Substitutions in a minibinder against cellular retinol-binding protein type II

A loop phenylalanine, flanked by a threonine and lying beside a helix of mixed nonpolar and basic side chains, is the most distinctive residue of this site on cellular retinol-binding protein type II, an intracellular carrier of vitamin A. The designs are helical minibinders of 94 residues. All structures and outcomes here are computed rather than measured, with each change judged by how a model rates the predicted interface.

Target sequence: MPADFNGTWEMLSNDNFEDVMKALDIDFATRKIAVHLKQTKVIVQNGDKFETKTLSTFRNYEVNFVIGEEFDEQTKGLDNRTVKTLVKWDGDKLVCVQKGEKENRGWKQWIEGDLLHLEIHCQDKVCHQVFKKKN

Starting design: NELEEMLRELRQFMRHFLEIVVQYSDKAKDLFEMLEESEDNEEKEIEAFERILRRLERIAENMPEELREEIERIIEDLRREVREYEEEKRRRRQ

In silico complex, binder last:
């Protein structure tokens, strides 16, 4: 297990989230709400199997995946698309490619101490989120 | 037109926000009706936004600190968007 993502993680910062949401064509009203939300990530990792939840006061999002196994991801409540998603290890980082309508869509996630870093990208836009592990 | 689109987007912003608040306070339920009743008159709609925002501030005062801070940030952003709409409207009437 190259890294241990298990736990509940509370958001500390969310830089440039609106630009990535604009690149995904997320509507004005949703963006204006979403930029203010404190998100919580709940991750259950068992070998190469991941069960993830992103929680907020507005909307919740769940995605489950197995490393190396491409699947159809339906981004309901986000940009409402179906993309072909593949998550792989790059050293101790998770790297995700989301193939579909939008170019350069995906994310990268890694641990530094008790911080979880999430980099979300679409086209030429990149959002940087930092979460801290909850006891 | 663009003013109509801006107003529609503001209304949707308010609507999304009310959907959050009603999960934490039943006092927000009648604010949906106030929003819908104002839709047919632009001046009444802006007045309704201001009344709804004042009501939401009072509702937020009784929330736990972390939730209250989140709600208050959204209130402030929505006020800013209402002011931007009013400024754009004035520019186009010159």
């Amino acid at each position: 297990m190259p890294a241990d993502f298990n736990g509940t993680w509370e958001m500390l910062s969310n830089d440039n989230f609106e630009d990535v949401m604009k690149a995904l064509d997320i509507d004005f009203a949703t963006r204006k709400i979403a930029v203010h939300l404190k998100q919580t990530k709940v991750i259950v990792q068992n070998g190469d199997k991941f069960e993830t939840k992103t929680l907020s006061t507005f909307r919740n999002y769940e995605v489950n995946f197995v490393i190396g196994e491409e699947f159809d991801e339906q981004t309901k409540g986000l940009d409402n698309r179906t993309v072909k998603t593949l998550v792989k290890w790059d050293g101790d980082k998770l790297v995700c490619v989301q193939k579909g309508e939008k170019e350069n869509r995906g994310w990268k996630q890694w641990i530094e101490g008790d911080l979880l870093h999430l980099e979300i990208h679409c086209q030429d836009k990149v959002c940087h989120q930092v979460f801290k592990k909850k006891n | 037109n663009e003013l109509e689109e801006m107003l529609r987007e503001l209304r949707q912003f308010m609507r999304h926000f009310l959907e959050i608040v009603v999960q934490y306070s039943d006092k927000a339920k009648d604010l949906f009706e106030m929003l819908e009743e104002s839709e047919d008159n632009e001046e009444k709609e802006i007045e309704a936004f201001e009344r709804i925002l004042r009501r939401l501030e009072r509702i937020a005062e009784n929330m736990p600190e972390e939730l209250r801070e989140e709600i208050e940030r959204i209130i402030e952003d929505l006020r800013r968007e209402v002011r931007e709409y009013e400024e754009e409207k004035r520019r186009r009437r010159q």

The target's helix contributes F28, A29, T30, K32, I33, V35 and H36, and its loops contribute L37, K38, T57 and F58. The binder's first helix runs along target F28, A29, I33 and F58, while its fourth offers mostly charged side chains to target K32, H36 and K38. Substitutions are always in the binder. Each trial is made on, and compared with, the current lead, which is initially the starting design.

Trial 1 combines R73→I, I74→F and E81→D and is predicted to weaken binding greatly. In the current lead, R73 hydrogen-bonds to the backbone of target H36, I74 lies against that histidine, and E81 touches target F28 and forms a salt bridge with K32. The variant cannot be placed reliably on the target, so its contacts offer no explanation.

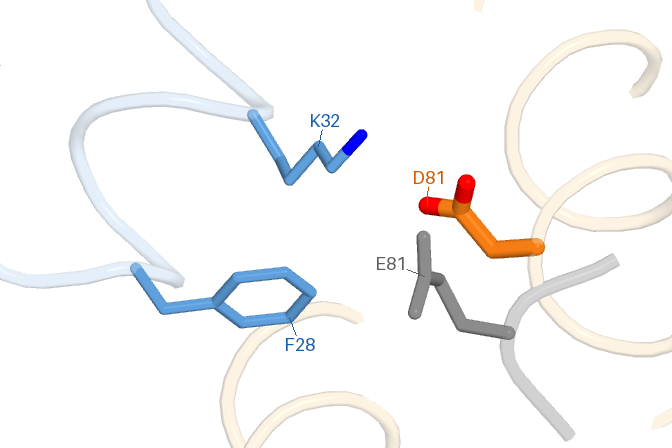
Binder E81→D beside target F28 and K32, with the old side chain in gray, the new one in orange and target residues in blue. These views use one predicted model apiece and draw its polar contacts as dashes; only those that persist from model to model count as bonds in the text.

With H16→S and I74→H in trial 2, predicted affinity decreases sharply. H16 rests against target A29, T30, I33 and F58 and hydrogen-bonds to T30, whereas the small serine only grazes A29 and I33. H74 gains a hydrogen bond to the backbone of target I33, but the fourth helix loses contacts with target L37, K38 and the H36 backbone. The space left at position 16 is a plausible cause, though it is not isolated.

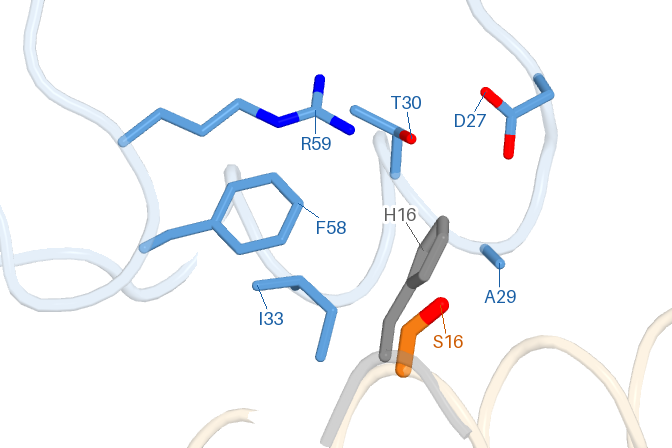
Binder H16→S near target A29, T30, I33 and F58.

Trial 3, carrying Q12→V, Q23→T and E81→W, is a far poorer predicted binder. Q12 originally touches target A29 and Q23 skims T57, while tryptophan at 81 removes a charge partner of target K32. No dependable binding arrangement emerges, which leaves the cause open.

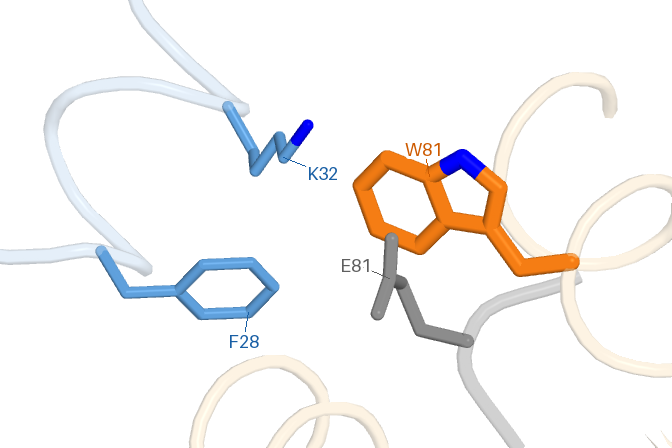
Binder E81→W beside target F28 and K32.

In trial 4, F13→Y and I20→L leave predicted affinity about unchanged. Y13 keeps the phenylalanine's contacts with target F28, K32 and I33 but loses A29, and L20 keeps target F58 but loses I33. Gains at target T57, from binder Y24 and L67, may offset these and other nearby losses. The starting design remains the current lead.

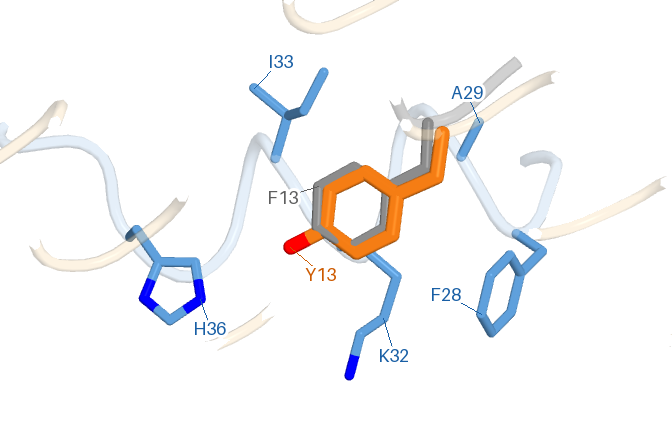
Binder F13→Y among target F28, A29, K32 and I33.

Trial 5 pairs E9→P with E70→D and underperforms by a wide margin in silico. P9 still touches target F28, but proline lacks the backbone hydrogen that a helix needs, and binder Q12 and F13 both lose target A29. The shorter D70 keeps target L37 and the hydrogen bond to T57, but gives up the one to the K38 backbone. Either change could be responsible.

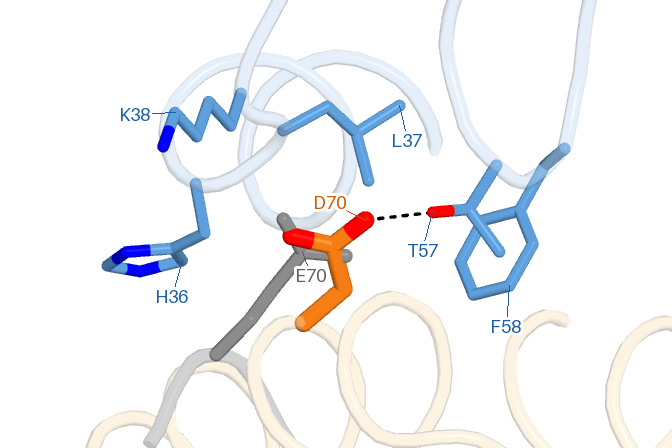
Binder E70→D near target L37, K38 and T57.

The substitutions of trial 6, E9→F, F13→Y and R73→E, are predicted to weaken binding severely. F9 meets target F28 as the glutamate does, but Y13 loses both F28 and A29. E73 cannot donate the arginine's hydrogen bond to the target H36 backbone, and binder E66 loses its salt bridge with target K38. Since Y13 is tolerated in trial 4, the other substitutions or the combination probably matter more.

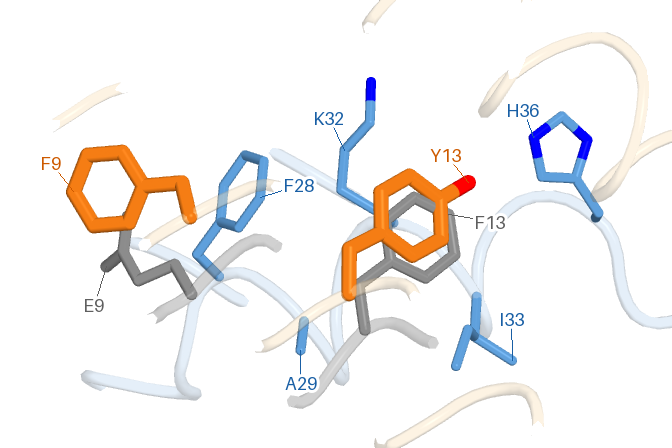
Binder F13→Y and E9→F near target F28, A29, K32 and I33.

Trial 7 introduces Q23→R, R73→A and L78→F, and predicted affinity increases. Where glutamine hardly reaches target T57, the longer R23 hydrogen-bonds to the backbone of T57 and F58, a natural role for arginine beside a loop with available carbonyls. A73 gives up the hydrogen bond to target H36, position 78 stays out of steady contact, and binder I74 gains target I33. The new loop bonds are the most visible explanation, although no variant tests them alone. All three substitutions pass into the current lead.

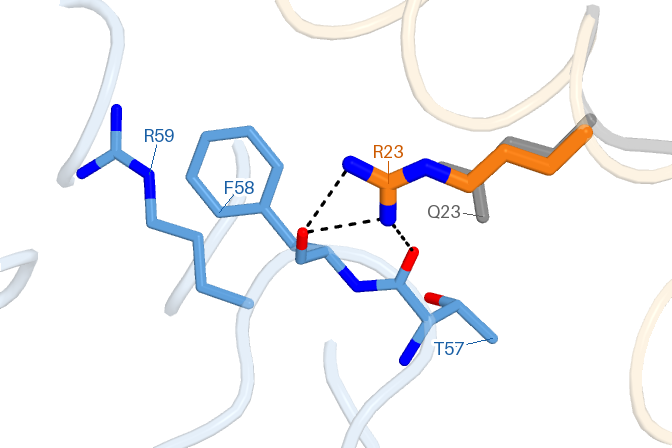
Binder Q23→R beside target T57 and F58.

Trial 8, with Y24→K and E66→S, performs about as well as the current lead in silico and is not kept. Lysine only brushes target T57, against which the tyrosine ring rests, and serine abandons the salt bridge with target K38. Neither contact appears essential in this setting.

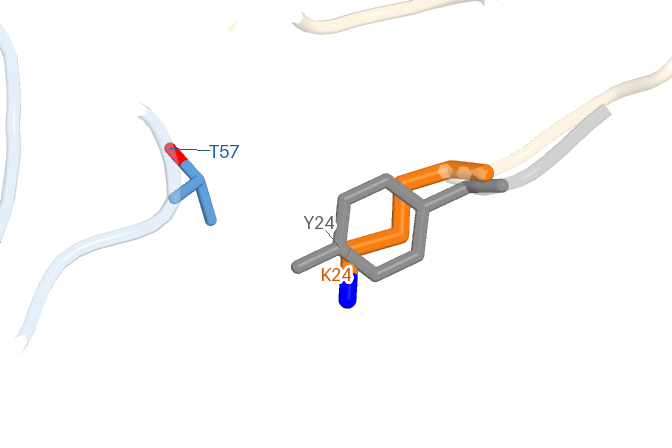
Binder Y24→K beside target T57.

Predicted affinity falls steeply in trial 9, which combines E9→P, H16→F and E19→Q. F16 covers the same target residues as histidine but cannot hydrogen-bond to T30. P9 still meets target F28, position 19 has no steady partner before or after, and binder R23 loses its bond to the target T57 backbone. Proline, shared with trial 5, may again disturb the first helix, so phenylalanine at 16 cannot be judged separately.

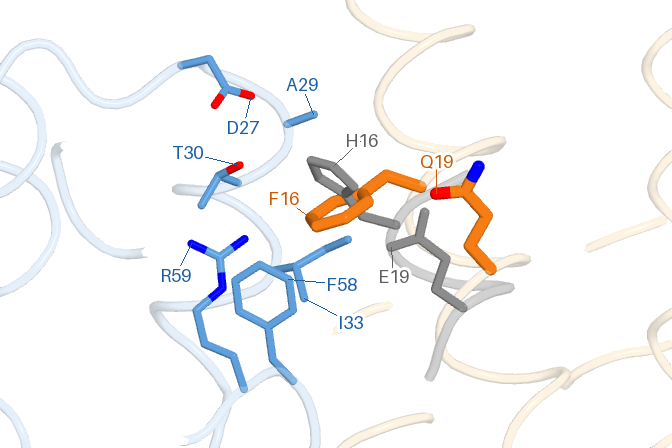
Binder H16→F and E19→Q near target A29, T30, I33 and F58.

Trial 10 makes H16→L and I20→F and outperforms the current lead in silico. L16 retains contact with target A29, T30, I33 and F58 without the histidine's hydrogen bond, and F20 sets a larger, aromatic side chain against I33, T57 and F58. Binder Y24 gains a bond to the target T57 backbone and L67 reaches the same residue, while Q12 and F17 lose their contacts. Fuller nonpolar coverage probably suits this largely hydrophobic patch, though the credit cannot be divided. Both substitutions are carried forward.

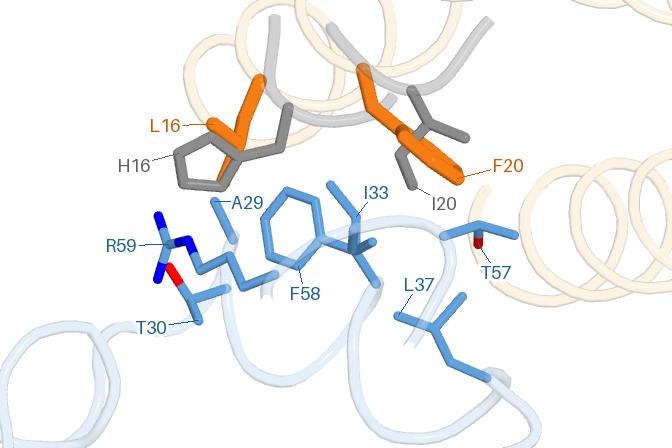
Binder H16→L and I20→F against target A29, T30, I33, T57 and F58.

In trial 11, L67→S and D77→W yield a much poorer predicted binder. D77 forms a salt bridge with target K32 and a hydrogen bond with H36; tryptophan touches both residues but makes neither bond. S67 scarcely reaches target T57, and binder F13 and F20 lose target F28 and I33, respectively, suggesting that the disturbance spreads to the first helix.

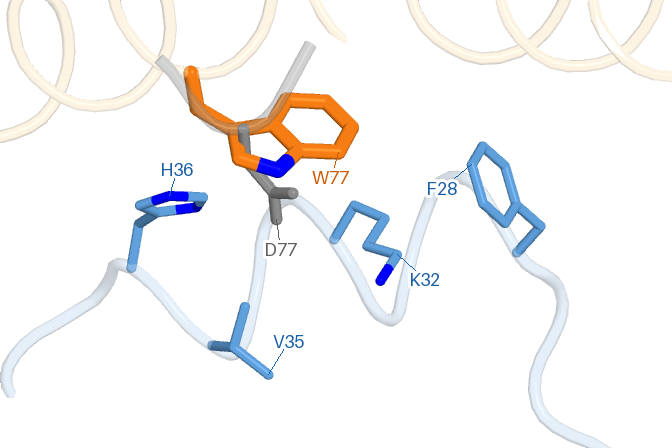
Binder D77→W beside target K32 and H36.

Trial 12 brings together E9→Q, E66→D and D77→L and is predicted to weaken binding. Q9 preserves the contact with target F28, and position 66 loses only a marginal one with K38. L77 touches target K32 without pairing with its charge, and positions 73, 74 and 77 all lose target H36. Together with trial 11, this suggests that position 77 needs its carboxylate.

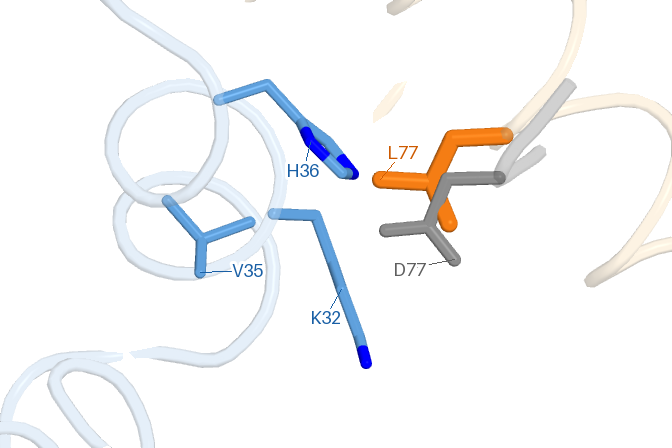
Binder D77→L beside target K32 and H36.

With F13→Y and L16→V, trial 13 underperforms in silico. Y13 again loses target A29, and the shorter valine keeps A29 and F58 but loses T30 and I33. Binder F17 regains target I33, while D77 loses its hydrogen bond to target H36. Given the neutral result with Y13 in trial 4, incomplete filling at position 16 is the likelier cause.

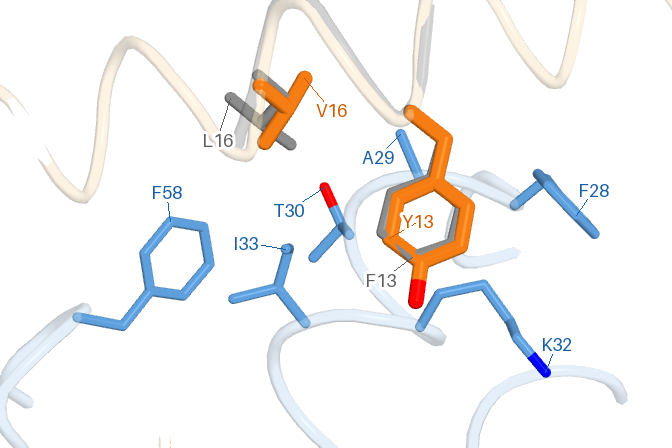
Binder F13→Y and L16→V near target F28, A29, T30, I33 and F58.

Trial 14 tests N62→G, E66→Q and A73→R, with no appreciable change in predicted affinity. The restored arginine recovers its hydrogen bond to the target H36 backbone, Q66 settles against target K38, and position 62 stays off the interface. The recovered bond brings no net benefit in this combination, and the current lead stands.

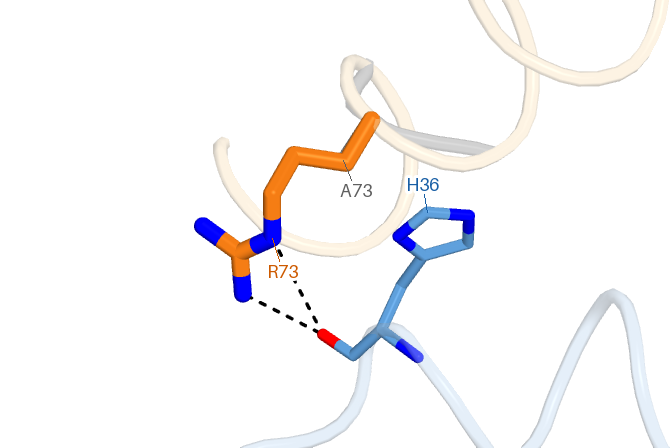
Binder A73→R beside target H36.

Trial 15, with E9→K and L16→M, is a comparable predicted binder and is not adopted. K9 touches target F28 despite the reversed charge, consistent with contact through the side chain's aliphatic part. Methionine reaches target A29, T30, I33 and F58 just as leucine does, so a flexible nonpolar residue of similar size seems to serve equally well.

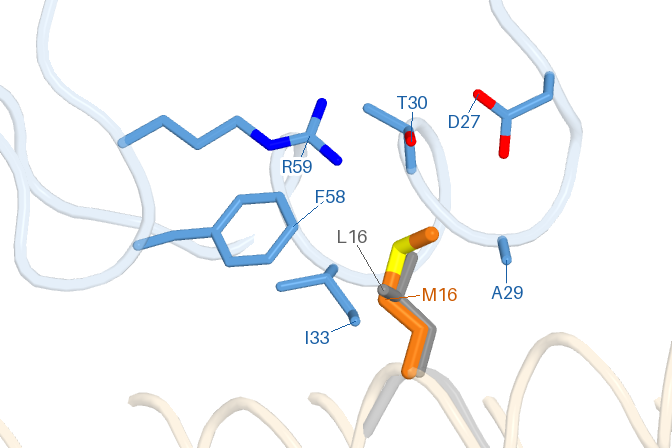
Binder L16→M near target A29, T30, I33 and F58.

Predicted affinity decreases with Y24→N and E81→Y in trial 16. Asparagine loses both the ring contact and the backbone hydrogen bond at target T57. Y81 keeps target F28 but not K32, and binder D77 also loses its salt bridge to that lysine. Because Y24 is replaceable in trial 8, leaving target K32 without its acidic partners may be the greater cost.

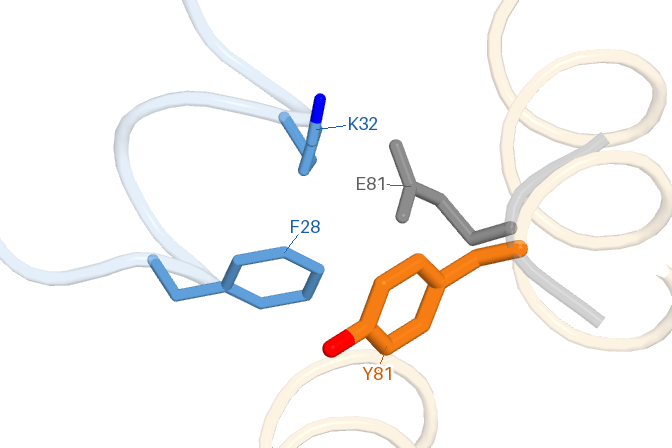
Binder E81→Y beside target F28 and K32.

Trial 17 combines F13→E and L16→S and is predicted to weaken binding drastically. E13 retains only target K32, dropping F28, A29 and I33, and S16 makes just glancing contact with A29 and I33. Binder D77 also loses its salt bridge to target K32. These polar replacements probably leave much of the target's nonpolar surface poorly covered.

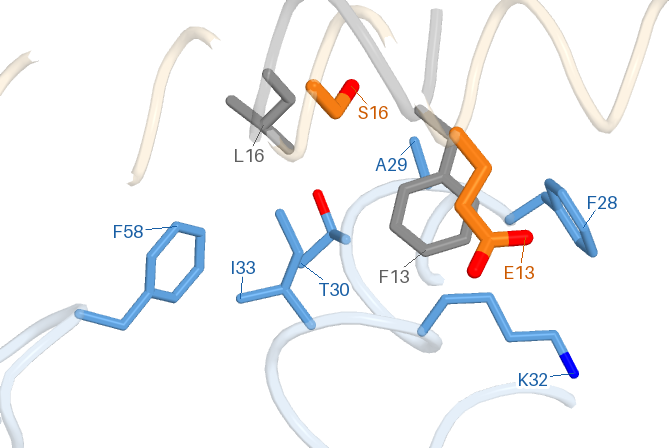
Binder F13→E and L16→S near target F28, A29, K32, I33 and F58.

In trial 18, Y24→H, I46→L and D77→E roughly match the current lead in silico and are not retained. H24 reproduces the tyrosine's contact and backbone bond with target T57, and position 46 has no steady target partner. E77 preserves the salt bridge with target K32 and the hydrogen bond with H36, supporting the inference that the acidic group matters more than its exact reach.

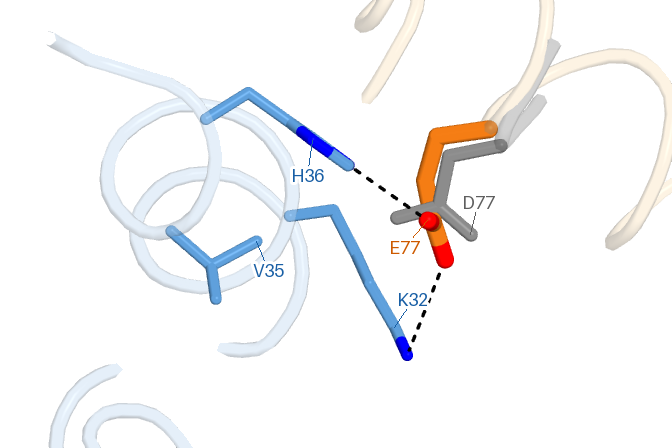
Binder D77→E beside target K32 and H36.

Trial 19, with Y24→H and E70→R, is a poorer predicted binder. R70 stays against target L37 and bonds to the H36 backbone, but forfeits the glutamate's hydrogen bonds to T57 and the K38 backbone. H24 touches target T57 without bonding to it, and binder F20 and L67 lose target I33 and T57, respectively. As H24 is tolerated in trial 18, replacing a hydrogen-bond acceptor with a donor at 70 is the more probable cause.

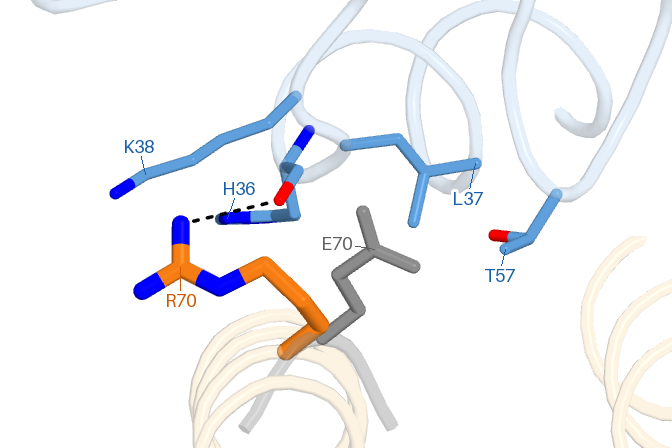
Binder E70→R near target H36, L37, K38 and T57.

The best design overall comes from trial 10 and differs from the start by H16→L, I20→F, Q23→R, R73→A and L78→F. It is a far better predicted binder than the starting design, and its interface is modelled with confidence.

Final design: NELEEMLRELRQFMRLFLEFVVRYSDKAKDLFEMLEESEDNEEKEIEAFERILRRLERIAENMPEELREEIEAIIEDFRREVREYEEEKRRRRQ

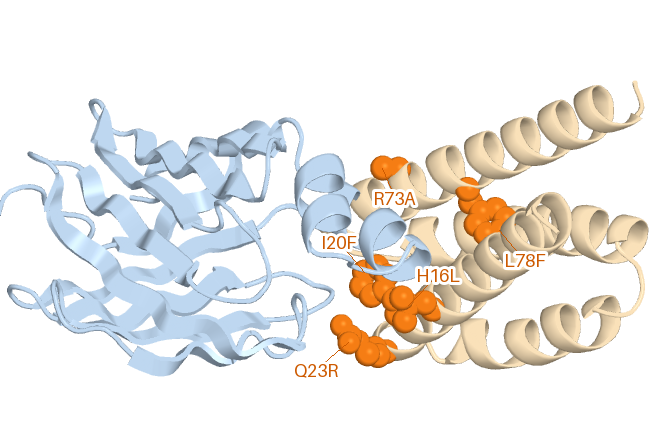
The final complex, with the target in pale blue, the binder in pale orange and side chains that differ from the start as orange spheres.

The predictions favor a substantial nonpolar face on the binder's first helix: phenylalanine at 13 against target F28, A29 and I33, leucine or methionine at 16 across A29, T30, I33 and F58, and phenylalanine at 20 over I33, T57 and F58. They also favor arginine at 23, which hydrogen-bonds to the target's loop backbone at F58. On the fourth helix, the preferred pattern is glutamate at 70 for target T57 and the K38 backbone, aspartate or glutamate at 77 for K32 and H36, and glutamate at 81 for K32, with nonpolar L67 and I74 alongside. Binder positions 24, 66 and 73 appear more permissive.

The predictions disfavor small side chains at binder position 16, a charge at 13, proline at 9, a shortened or positive residue at 70, and nonpolar or aromatic replacements for the acids facing target K32. Every trial changes several residues together, so these preferences remain inferences from combinations.